How does an antibody grip a surface made mostly of loops, where greasy side chains sit among charges and exposed backbone? That was the problem posed by this site on a peptidyl-prolyl cis-trans isomerase from Gammaproteobacteria. Every structure and effect I describe came from computational prediction, not measurement.

The target was: MIRFETSHGAFVVELFPKEAPITVENFQRYVDDGHFDGTIFHRIVPGFVIQGGGFTADFVNKRTRAPISNEAQNGLKNLRGTLSMARTSDINSATSQFFVNLADNAFLDHGPRDFGYAVFGRSPYGC

The starting antibody Fv was: VH: QVQLQQSGSEMARPGASVKLPCKASGDTFTSYYLHWVKQRHGHGPEWIGNIYPGEGLTNYAEKFKNKVTLTVDRSSRTVYMHLSRLTSEDSAVYYCTRGEGDAYLAYWGQGTSLTVSS VL: DILMTQTPLSLPVSLGDQASISCRSSQNLFYLPLGDSLEWYLQRPGQSPKLLIYKVSNRASGVPDRFSGSGSGTDFTLKISRVEAEDLGIYYCFQDSGKSITFGGGTKLEIK

Folding the sequences together gives this model.
């Protein structure tokens, strides 16, 4: 369980290390390094997602470690309240940015159409 | 520098099958979906489908599901588009294309012109 | 599927004119990883399509600053501030919403 303190209150994240071991280890290392301190949710799409973990309030992109392999095949779904890794069109490009699903976003799940986005945690009831 | 190399021209008879190559060079072959696009003369492009070369996962537009099969040979860094039961409607230029960073279709092959005629 | 409608179908111009090309999607374009996935391409006669703009407004490498993209939701625009001869050809918009992948029908930019 990890607690985030934000300007809009606190929320708690439960991680899924069995299903997403690489992603959880990567996320935990950013947490332990204080990487998320001073970051904002820089992209908010009502009814879809909120995204953060990369930019400060001054819109400066914080330096990251090397990207990680995508674990979207882990069987976890992008259901409302889950956390997933943001990335580029490079399937294996996730670093520190993540999003919280605000709805059940099945089209983000691993499948034939798209490799998908790796779910690695959840926030209990919407925070 | 990413390059997608395609054959220039292909000829086929109605009812036959053809196999169109797209050879990738320049960077990691297994990090991006590779897309195929059909363009008939005088028409706009149509998305055919894509393949993830790392695992061979394929996705096809409904119109092309029974016409096209995408395969990959990782050792030669080549994706193949197989077209079956050819008709004159399959005469077109076929492009392979892939993303780069935030762009979805950043690099394009030169296209293969397929002519199906009796 | 999400339909992409381009207008006009043909846009006759004189060199040096400003040009504006519209693309309308049948549904809002939402993406987590890339933002709106709206891209613009130019296809010159006898050539492959070439990426001009990605994520609505970002110019691809080597694309002159006379090209600009804008829009949101369902309405998107490509503008050329001063048309040059190498800008002639057919312009296509494209989207990958995560739900479908489609192109617009094209807009031919040609000399009057």
């Amino acid at each position: 369980m990890i607690r985030f303190e934000t300007s809009h209150g606190a929320f708690v994240v439960e991680l899924f290390p069995k299903e997403a071991p690489i992603t959880v280890e990567n996320f935990q290392r950013y947490v332990d390094d204080g990487h998320f301190d001073g970051t904002i949710f820089h992209r908010i799409v009502p009814g879809f997602v909120i995204q953060g973990g990369g930019f400060t309030a001054d819109f400066v992109n914080k330096r990251t470690r090397a990207p990680i392999s995508n674990e979207a095949q882990n069987g976890l779904k992008n259901l409302r309240g889950t956390l997933s890794m943001a990335r580029t069109s490079d399937i294996n490009s996730a670093t520190s940015q993540f999003f919280v699903n605000l709805a059940d976003n099945a089209f983000l799940d691993h499948g034939p159409r798209d490799f998908g986005y790796a779910v690695f945690g959840r926030s209990p009831y919407g925070c | 520098q990413v390059q997608l190399q395609q054959s220039g021209s292909e000829m086929a008879r109605p009812g036959a099958s053809v196999k169109l190559p797209c050879k990738a060079s320049g960077d990691t072959f297994t990090s991006y979906y590779l897309h195929w696009v059909k363009q008939r003369h005088g028409h706009g492009p149509e998305w055919i489908g894509n393949i993830y070369p790392g695992e061979g996962l394929t996705n096809y537009a409904e119109k092309f599901k029974n016409k096209v099969t995408l395969t990959v040979d990782r050792s030669s860094r080549t994706v193949y588009m197989h077209l079956s039961r050819l008709t004159s409607e399959d005469s077109a230029v076929y492009y392979c294309t892939r993303g780069e960073g935030d762009a979805y279709l950043a690099y394009w092959g030169q296209g293969t012109s397929l002519t199906v005629s009796s | 599927d999400i339909l992409m409608t381009q207008t006009p179908l043909s846009l006759p111009v004189s060199l040096g004119d400003q040009a504006s090309i519209s693309c309308r999607s049948s549904q809002n374009l939402f993406y987590l990883p890339l933002g709106d996935s709206l891209e613009w391409y130019l296809q010159r006669p006898g050539q492959s399509p070439k990426l001009l703009i990605y994520k609505v407004s970002n110019r691809a490498s080597g694309v002159p600053d006379r090209f600009s993209g804008s829009g949101s939701g369902t309405d998107f625009t490509l503008k050329i501030s001063r048309v040059e001869a190498e800008d002639l050809g057919i312009y296509y918009c494209f989207q990958d919403s995560g739900k479908s992948i489609t192109f617009g029908g094209g807009t031919k930019l040609e000399i009057k």

Numbering runs sequentially along each chain. Antibody residues carry a heavy-chain or light-chain label, and all others belong to the target.

At the outset, the heavy chain's CDR loops met the stretches from Ser89 to Ile91 and Arg113 to Phe115, while the light chain reached Arg43, Val45, Phe48 and Phe107. Each candidate was compared with the reference, the best design up to that point.

Once heavy-chain Ser31 to His, Tyr33 to Asn and Gly101 to Thr were introduced, the antibody became a weaker predicted binder. The original residues had hydrogen-bonded to Ile91, Phe115 and Ser89, respectively. The candidate could not be placed reliably, so no single change could be blamed.

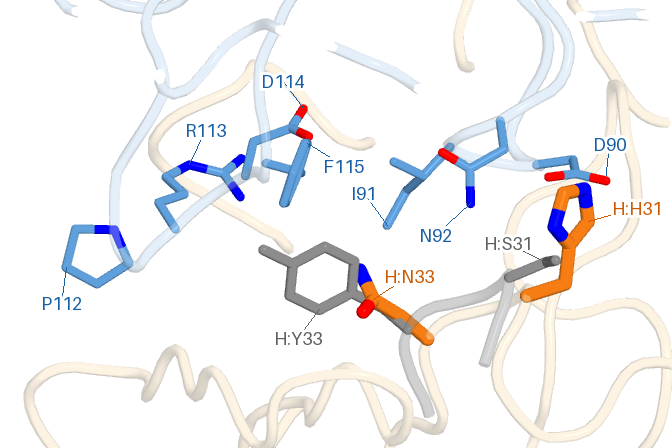
Heavy-chain Tyr33 to Asn and Ser31 to His on the reference pose near Ile91 and Phe115, with old side chains gray, new ones orange and target residues blue. Dashes in these pictures mark polar contacts in a single prediction; only those that persist from model to model count as bonds in the text.

The candidate with heavy-chain Ser31 to Tyr and Glu100 to Thr, plus light-chain Gly98 to Leu, was classed as lowering predicted affinity. The serine and glycine had made backbone hydrogen bonds to Ile91 and Arg113, while the glutamate only grazed Ser89. Added bulk may have crowded those bonds, but the new pose was too uncertain to tell.

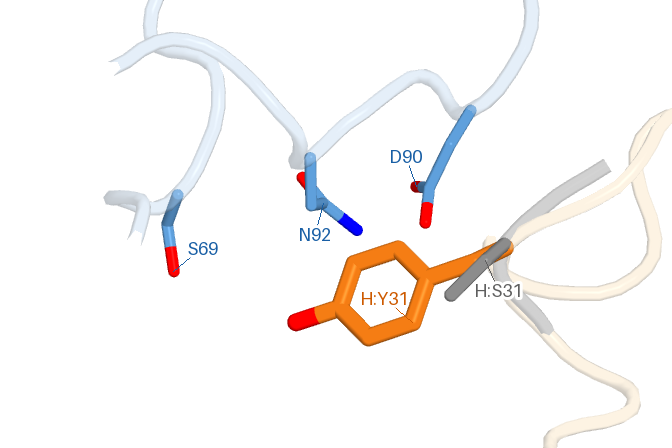
Heavy-chain Ser31 to Tyr, overlaid on the reference pose near Asp90 and Asn92.

Following heavy-chain Glu55 to Leu and Leu57 to Met, with light-chain Asp96 to Ser, the antibody was expected to bind less tightly. The glutamate had hydrogen-bonded to Gln73, which a leucine side chain cannot do; the other two positions had made little or no contact. No dependable pose emerged to test that explanation.

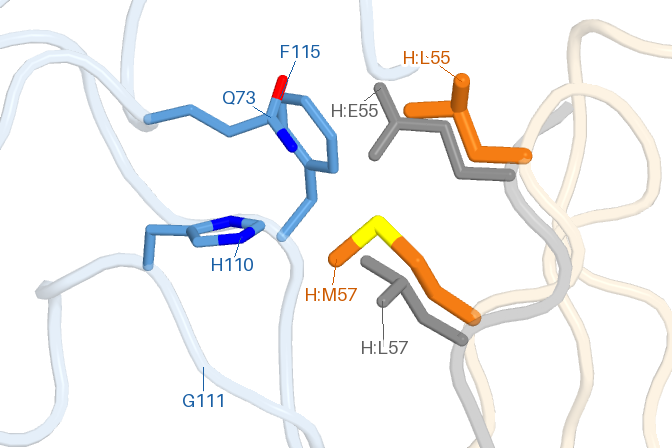
Heavy-chain Leu57 to Met and Glu55 to Leu, overlaid on the reference pose near Gln73, His110 and Phe115.

With light-chain Leu32 to Ser and Lys99 to Arg in place, the model gave a tighter binder, and this became the reference. The serine kept the backbone hydrogen bond to Arg43. The arginine still lay against Phe107, though the lysine's backbone bond to Arg113 was gone. Meanwhile, light-chain Phe30 gained a backbone bond to Arg43, light-chain Tyr31 met Val45, and light-chain Pro33 met Phe107. The loop appeared to have settled more closely, though either change could have been responsible.

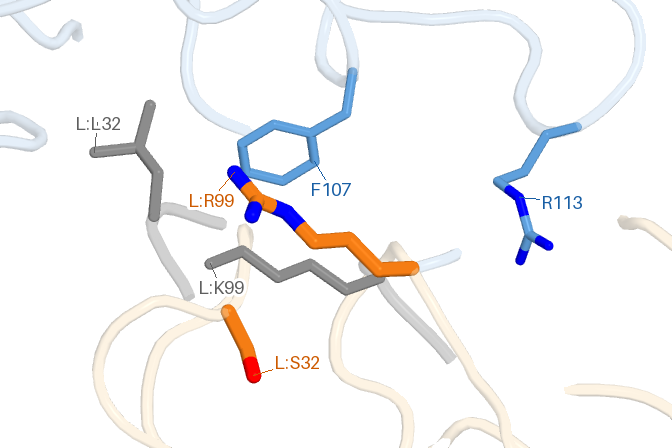
Light-chain Leu32 to Ser and Lys99 to Arg near Phe107 and Arg113, with the old binder overlaid on the new pose.

Light-chain Phe30 to Gln was rated as strongly enhancing predicted affinity, and was carried forward. Like the ring, glutamine touched Val45 and bonded to Arg43 through its backbone. Further away, heavy-chain Tyr104 came to rest on Ser89. This position evidently needed no aromatic ring, but the contacts hardly explained so large a gain.

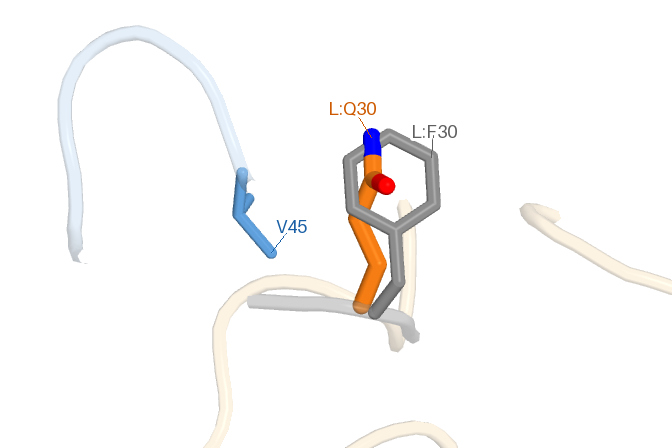
Light-chain Phe30 to Gln beside Val45.

After heavy-chain Glu100 to Lys, the antibody was predicted to bind more tightly, giving a new reference. Both side chains merely brushed Ser89. Elsewhere, heavy-chain Tyr33 gained packing against Phe115 and heavy-chain Glu55 a hydrogen bond to His110, so any benefit of reversing the charge seemed indirect.

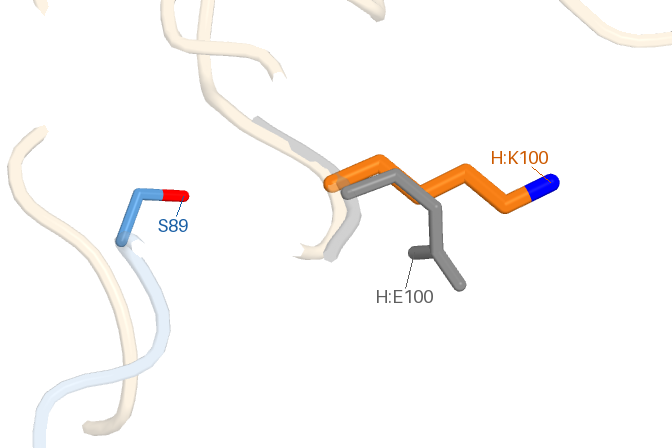
Heavy-chain Glu100 to Lys beside Ser89.

Once heavy-chain Ser31 to Asn, Tyr33 to Trp and Thr58 to Ile were made, the modelled binder became much weaker. The asparagine lost the backbone bond to Ile91. The tyrosine had spanned Ile91, Arg113, Asp114 and Phe115, bonding to the backbone of Pro112 and Phe115; tryptophan kept only Ile91 and bonded to Ser89 instead. The isoleucine, like the threonine, scarcely reached Pro112. Losing the tyrosine's network was a plausible cause, though not an isolated one.

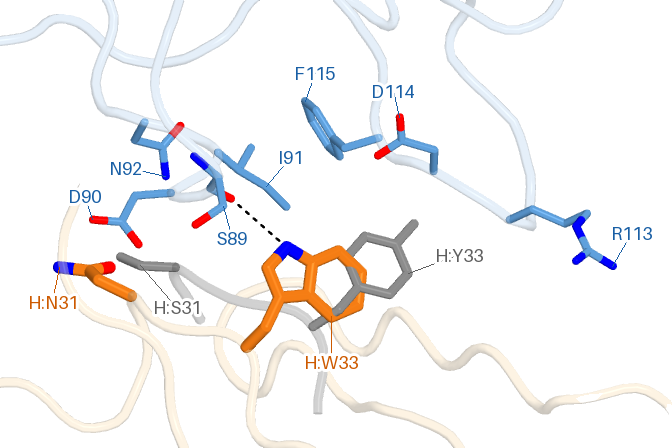
Heavy-chain Tyr33 to Trp and Ser31 to Asn among Ser89, Ile91, Asp114 and Phe115.

Heavy-chain Asn50 to His was judged to preserve predicted affinity, and the reference stood. Histidine turned a glancing contact with Arg113 into a hydrogen bond to its backbone, but heavy-chain Glu55 lost its bond to His110. Perhaps the two cancelled.

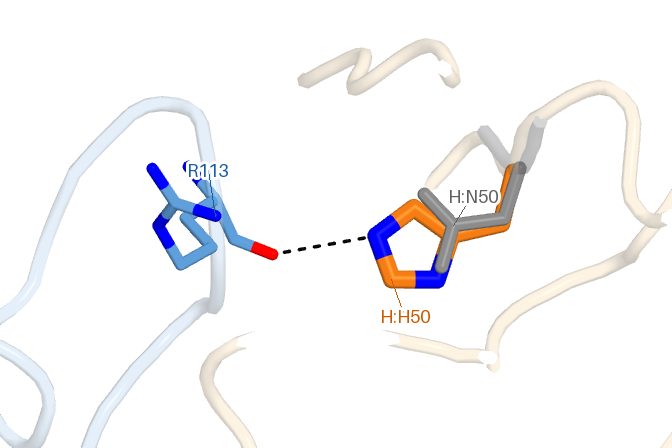
Heavy-chain Asn50 to His beside Arg113.

Following heavy-chain Tyr104 to Trp, the antibody was expected to bind about as tightly as the reference, which stayed in place. Either ring rested on Ser89, and the larger one found no additional partner.

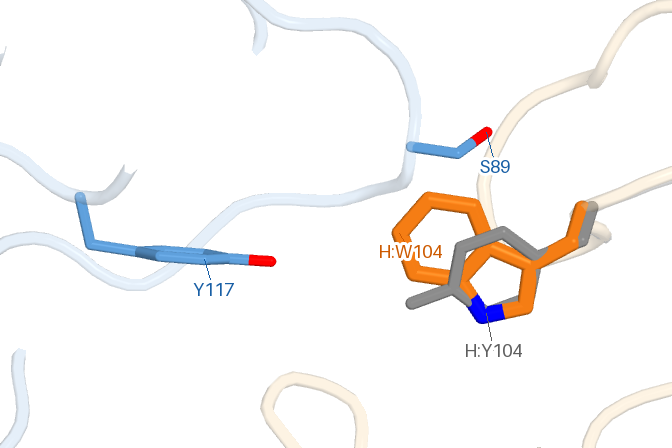
Heavy-chain Tyr104 to Trp with Ser89 and Tyr117.

With heavy-chain Tyr33 to Phe and light-chain Gln30 to Trp, the antibody became a far weaker binder in the prediction. Tryptophan reproduced the glutamine's contacts. Phenylalanine, lacking the hydroxyl, kept Ile91 and Asp114 but lost both bonds to the target's backbone and the packing on Arg113 and Phe115. That pointed to the hydroxyl, although restoring a ring at light-chain position 30 may also have cost something.

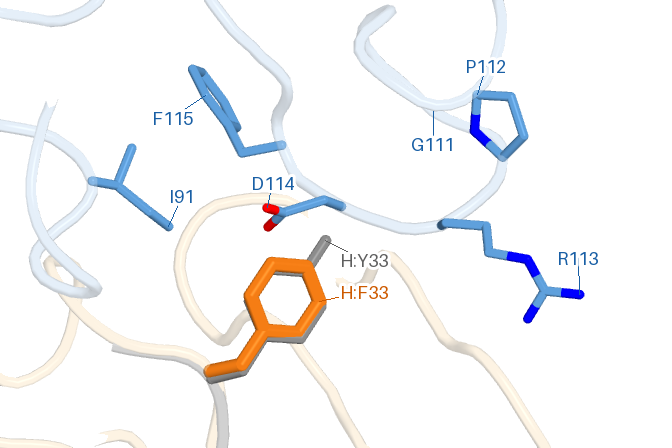
Heavy-chain Tyr33 to Phe beside Ile91 and the loop from Gly111 to Phe115.

The candidate combining heavy-chain Asp102 to Gln with light-chain Ser32 to Val and Gly98 to Asn was classed as sharply lowering computed affinity. The aspartate had leaned on Thr88, the serine's backbone had bonded to Arg43, and the glycine had skirted Phe107 and Arg113. Without a trustworthy pose, the cause remained open.

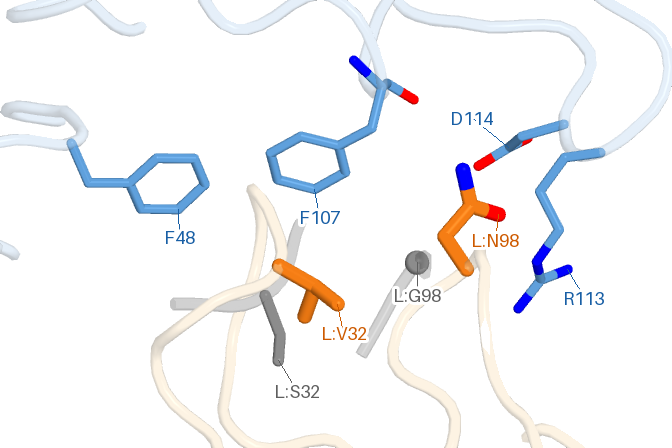
Light-chain Gly98 to Asn and Ser32 to Val, overlaid on the reference pose near Phe48, Phe107 and Arg113.

After heavy-chain Tyr32 to Asp, the antibody was predicted to bind far less tightly. The ring had covered Ser89 and Asp90, whereas aspartate hardly reached Asp90 and brought a like charge toward it. Despite new contacts elsewhere, heavy-chain Ser31 lost its bond to Ile91, and heavy-chain Tyr33 its packing on Asp114 and Phe115. The ring had probably braced its neighbours.

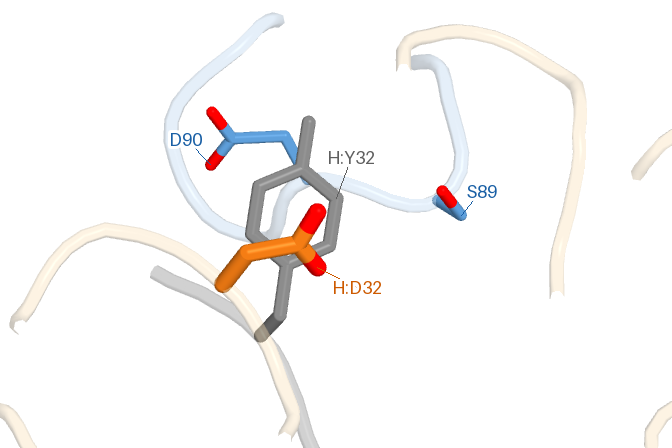
Heavy-chain Tyr32 to Asp beside Ser89 and Asp90.

Once heavy-chain Asn50 to His and Tyr104 to Trp were combined with light-chain Ser97 to Thr, the predicted binder became tighter, and all three were kept. Histidine again bonded to the Arg113 backbone, tryptophan lay on Ser89, and threonine, like serine, only grazed Phe107. The heavy-chain changes had each been neutral alone, so the gain could have come from the threonine or from the combination.

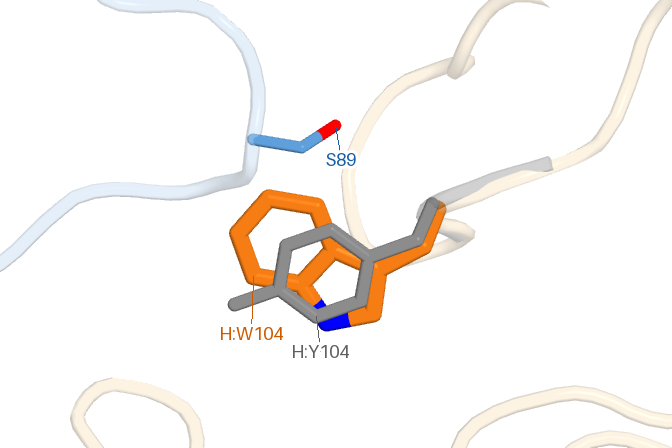
Heavy-chain Tyr104 to Trp beside Ser89.

The set of heavy-chain Ser31 to Pro, Asn59 to Pro and Gly101 to Thr was rated as greatly lowering predicted affinity. Heavy-chain Pro59 still touched Arg113, but heavy-chain Pro31, with no amide hydrogen to offer, lost the bond to Ile91. The threonine gave up glycine's backbone-to-backbone bond with Ser89, and heavy-chain Ala103 lost its bond there too. Disrupted backbone pairing was the likely culprit.

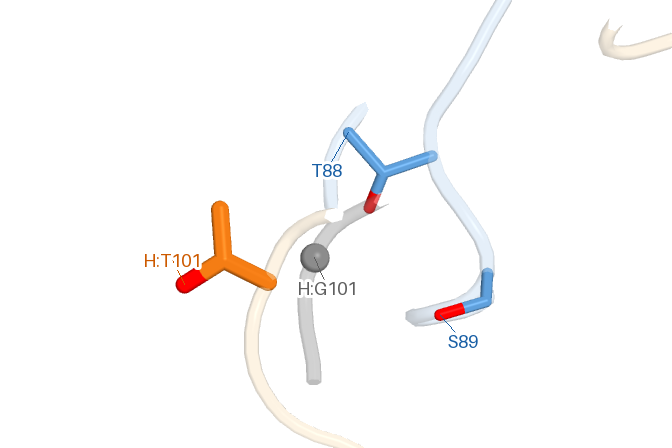
Heavy-chain Gly101 to Thr beside Thr88 and Ser89.

Following light-chain Ser32 to Arg, the antibody was expected to bind much less tightly. Arginine kept the backbone bond to Arg43 and added a salt bridge with Asp114 and a hydrogen bond to Tyr117. But the loop's contacts shifted: while gaining others, it lost the bond from light-chain Gln30 to Arg43 and the packing of light-chain Tyr31 on Val45. Attractive new pairings apparently could not repay that rearrangement.

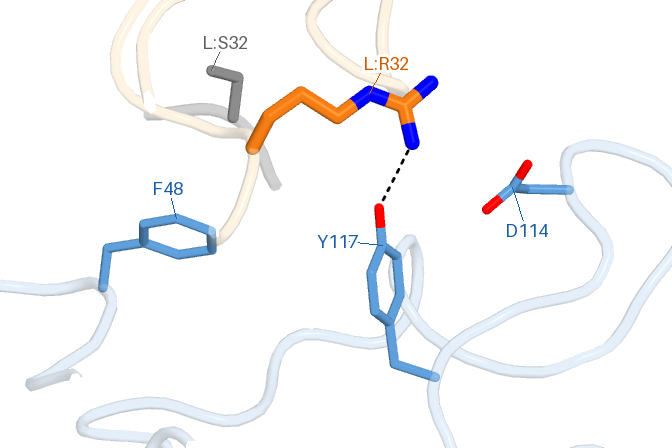
Light-chain Ser32 to Arg with Phe48, Asp114 and Tyr117.

The best design overall therefore carried heavy-chain His50, Lys100 and Trp104 with light-chain Gln30, Ser32, Thr97 and Arg99. It was predicted to bind far better than the starting antibody, with a confidently modelled interface.

Its sequence was: VH: QVQLQQSGSEMARPGASVKLPCKASGDTFTSYYLHWVKQRHGHGPEWIGHIYPGEGLTNYAEKFKNKVTLTVDRSSRTVYMHLSRLTSEDSAVYYCTRGKGDAWLAYWGQGTSLTVSS VL: DILMTQTPLSLPVSLGDQASISCRSSQNLQYSPLGDSLEWYLQRPGQSPKLLIYKVSNRASGVPDRFSGSGSGTDFTLKISRVEAEDLGIYYCFQDTGRSITFGGGTKLEIK

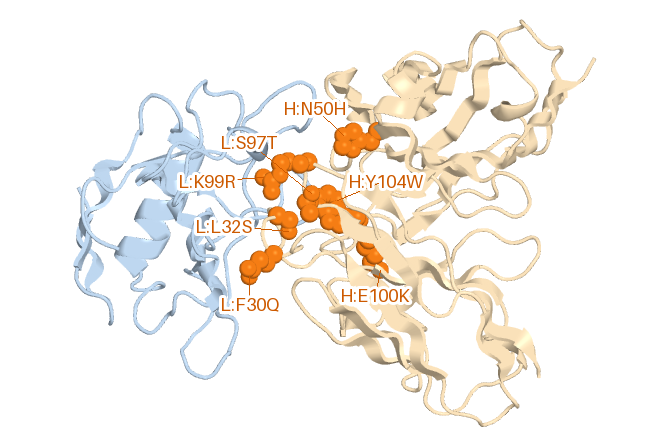
The final complex, with the target pale blue, the binder pale orange and side chains that differ from the start as orange spheres.

So what did this target want? The predictions favored heavy-chain Tyr32 covering Ser89 and Asp90, and heavy-chain Tyr33 offering both ring and hydroxyl to the surface around Ile91 and Phe115. They favored small residues at heavy-chain positions 31 and 101, pairing backbones with Ile91 and Ser89, although these were only ever changed alongside others. Heavy-chain Glu55 supplied a polar partner for His110, lysine outdid glutamate at heavy-chain position 100, and either tyrosine or tryptophan served at heavy-chain position 104.

Across the interface, they favored light-chain Gln30 and a compact light-chain Ser32, in a loop whose backbone held Arg43 while light-chain Tyr31 and Pro33 covered Val45, Phe48 and Phe107. They argued against an acid in place of heavy-chain Tyr32, against proline or extra bulk where backbones met, and against reaching for a salt bridge at the expense of a well-seated loop.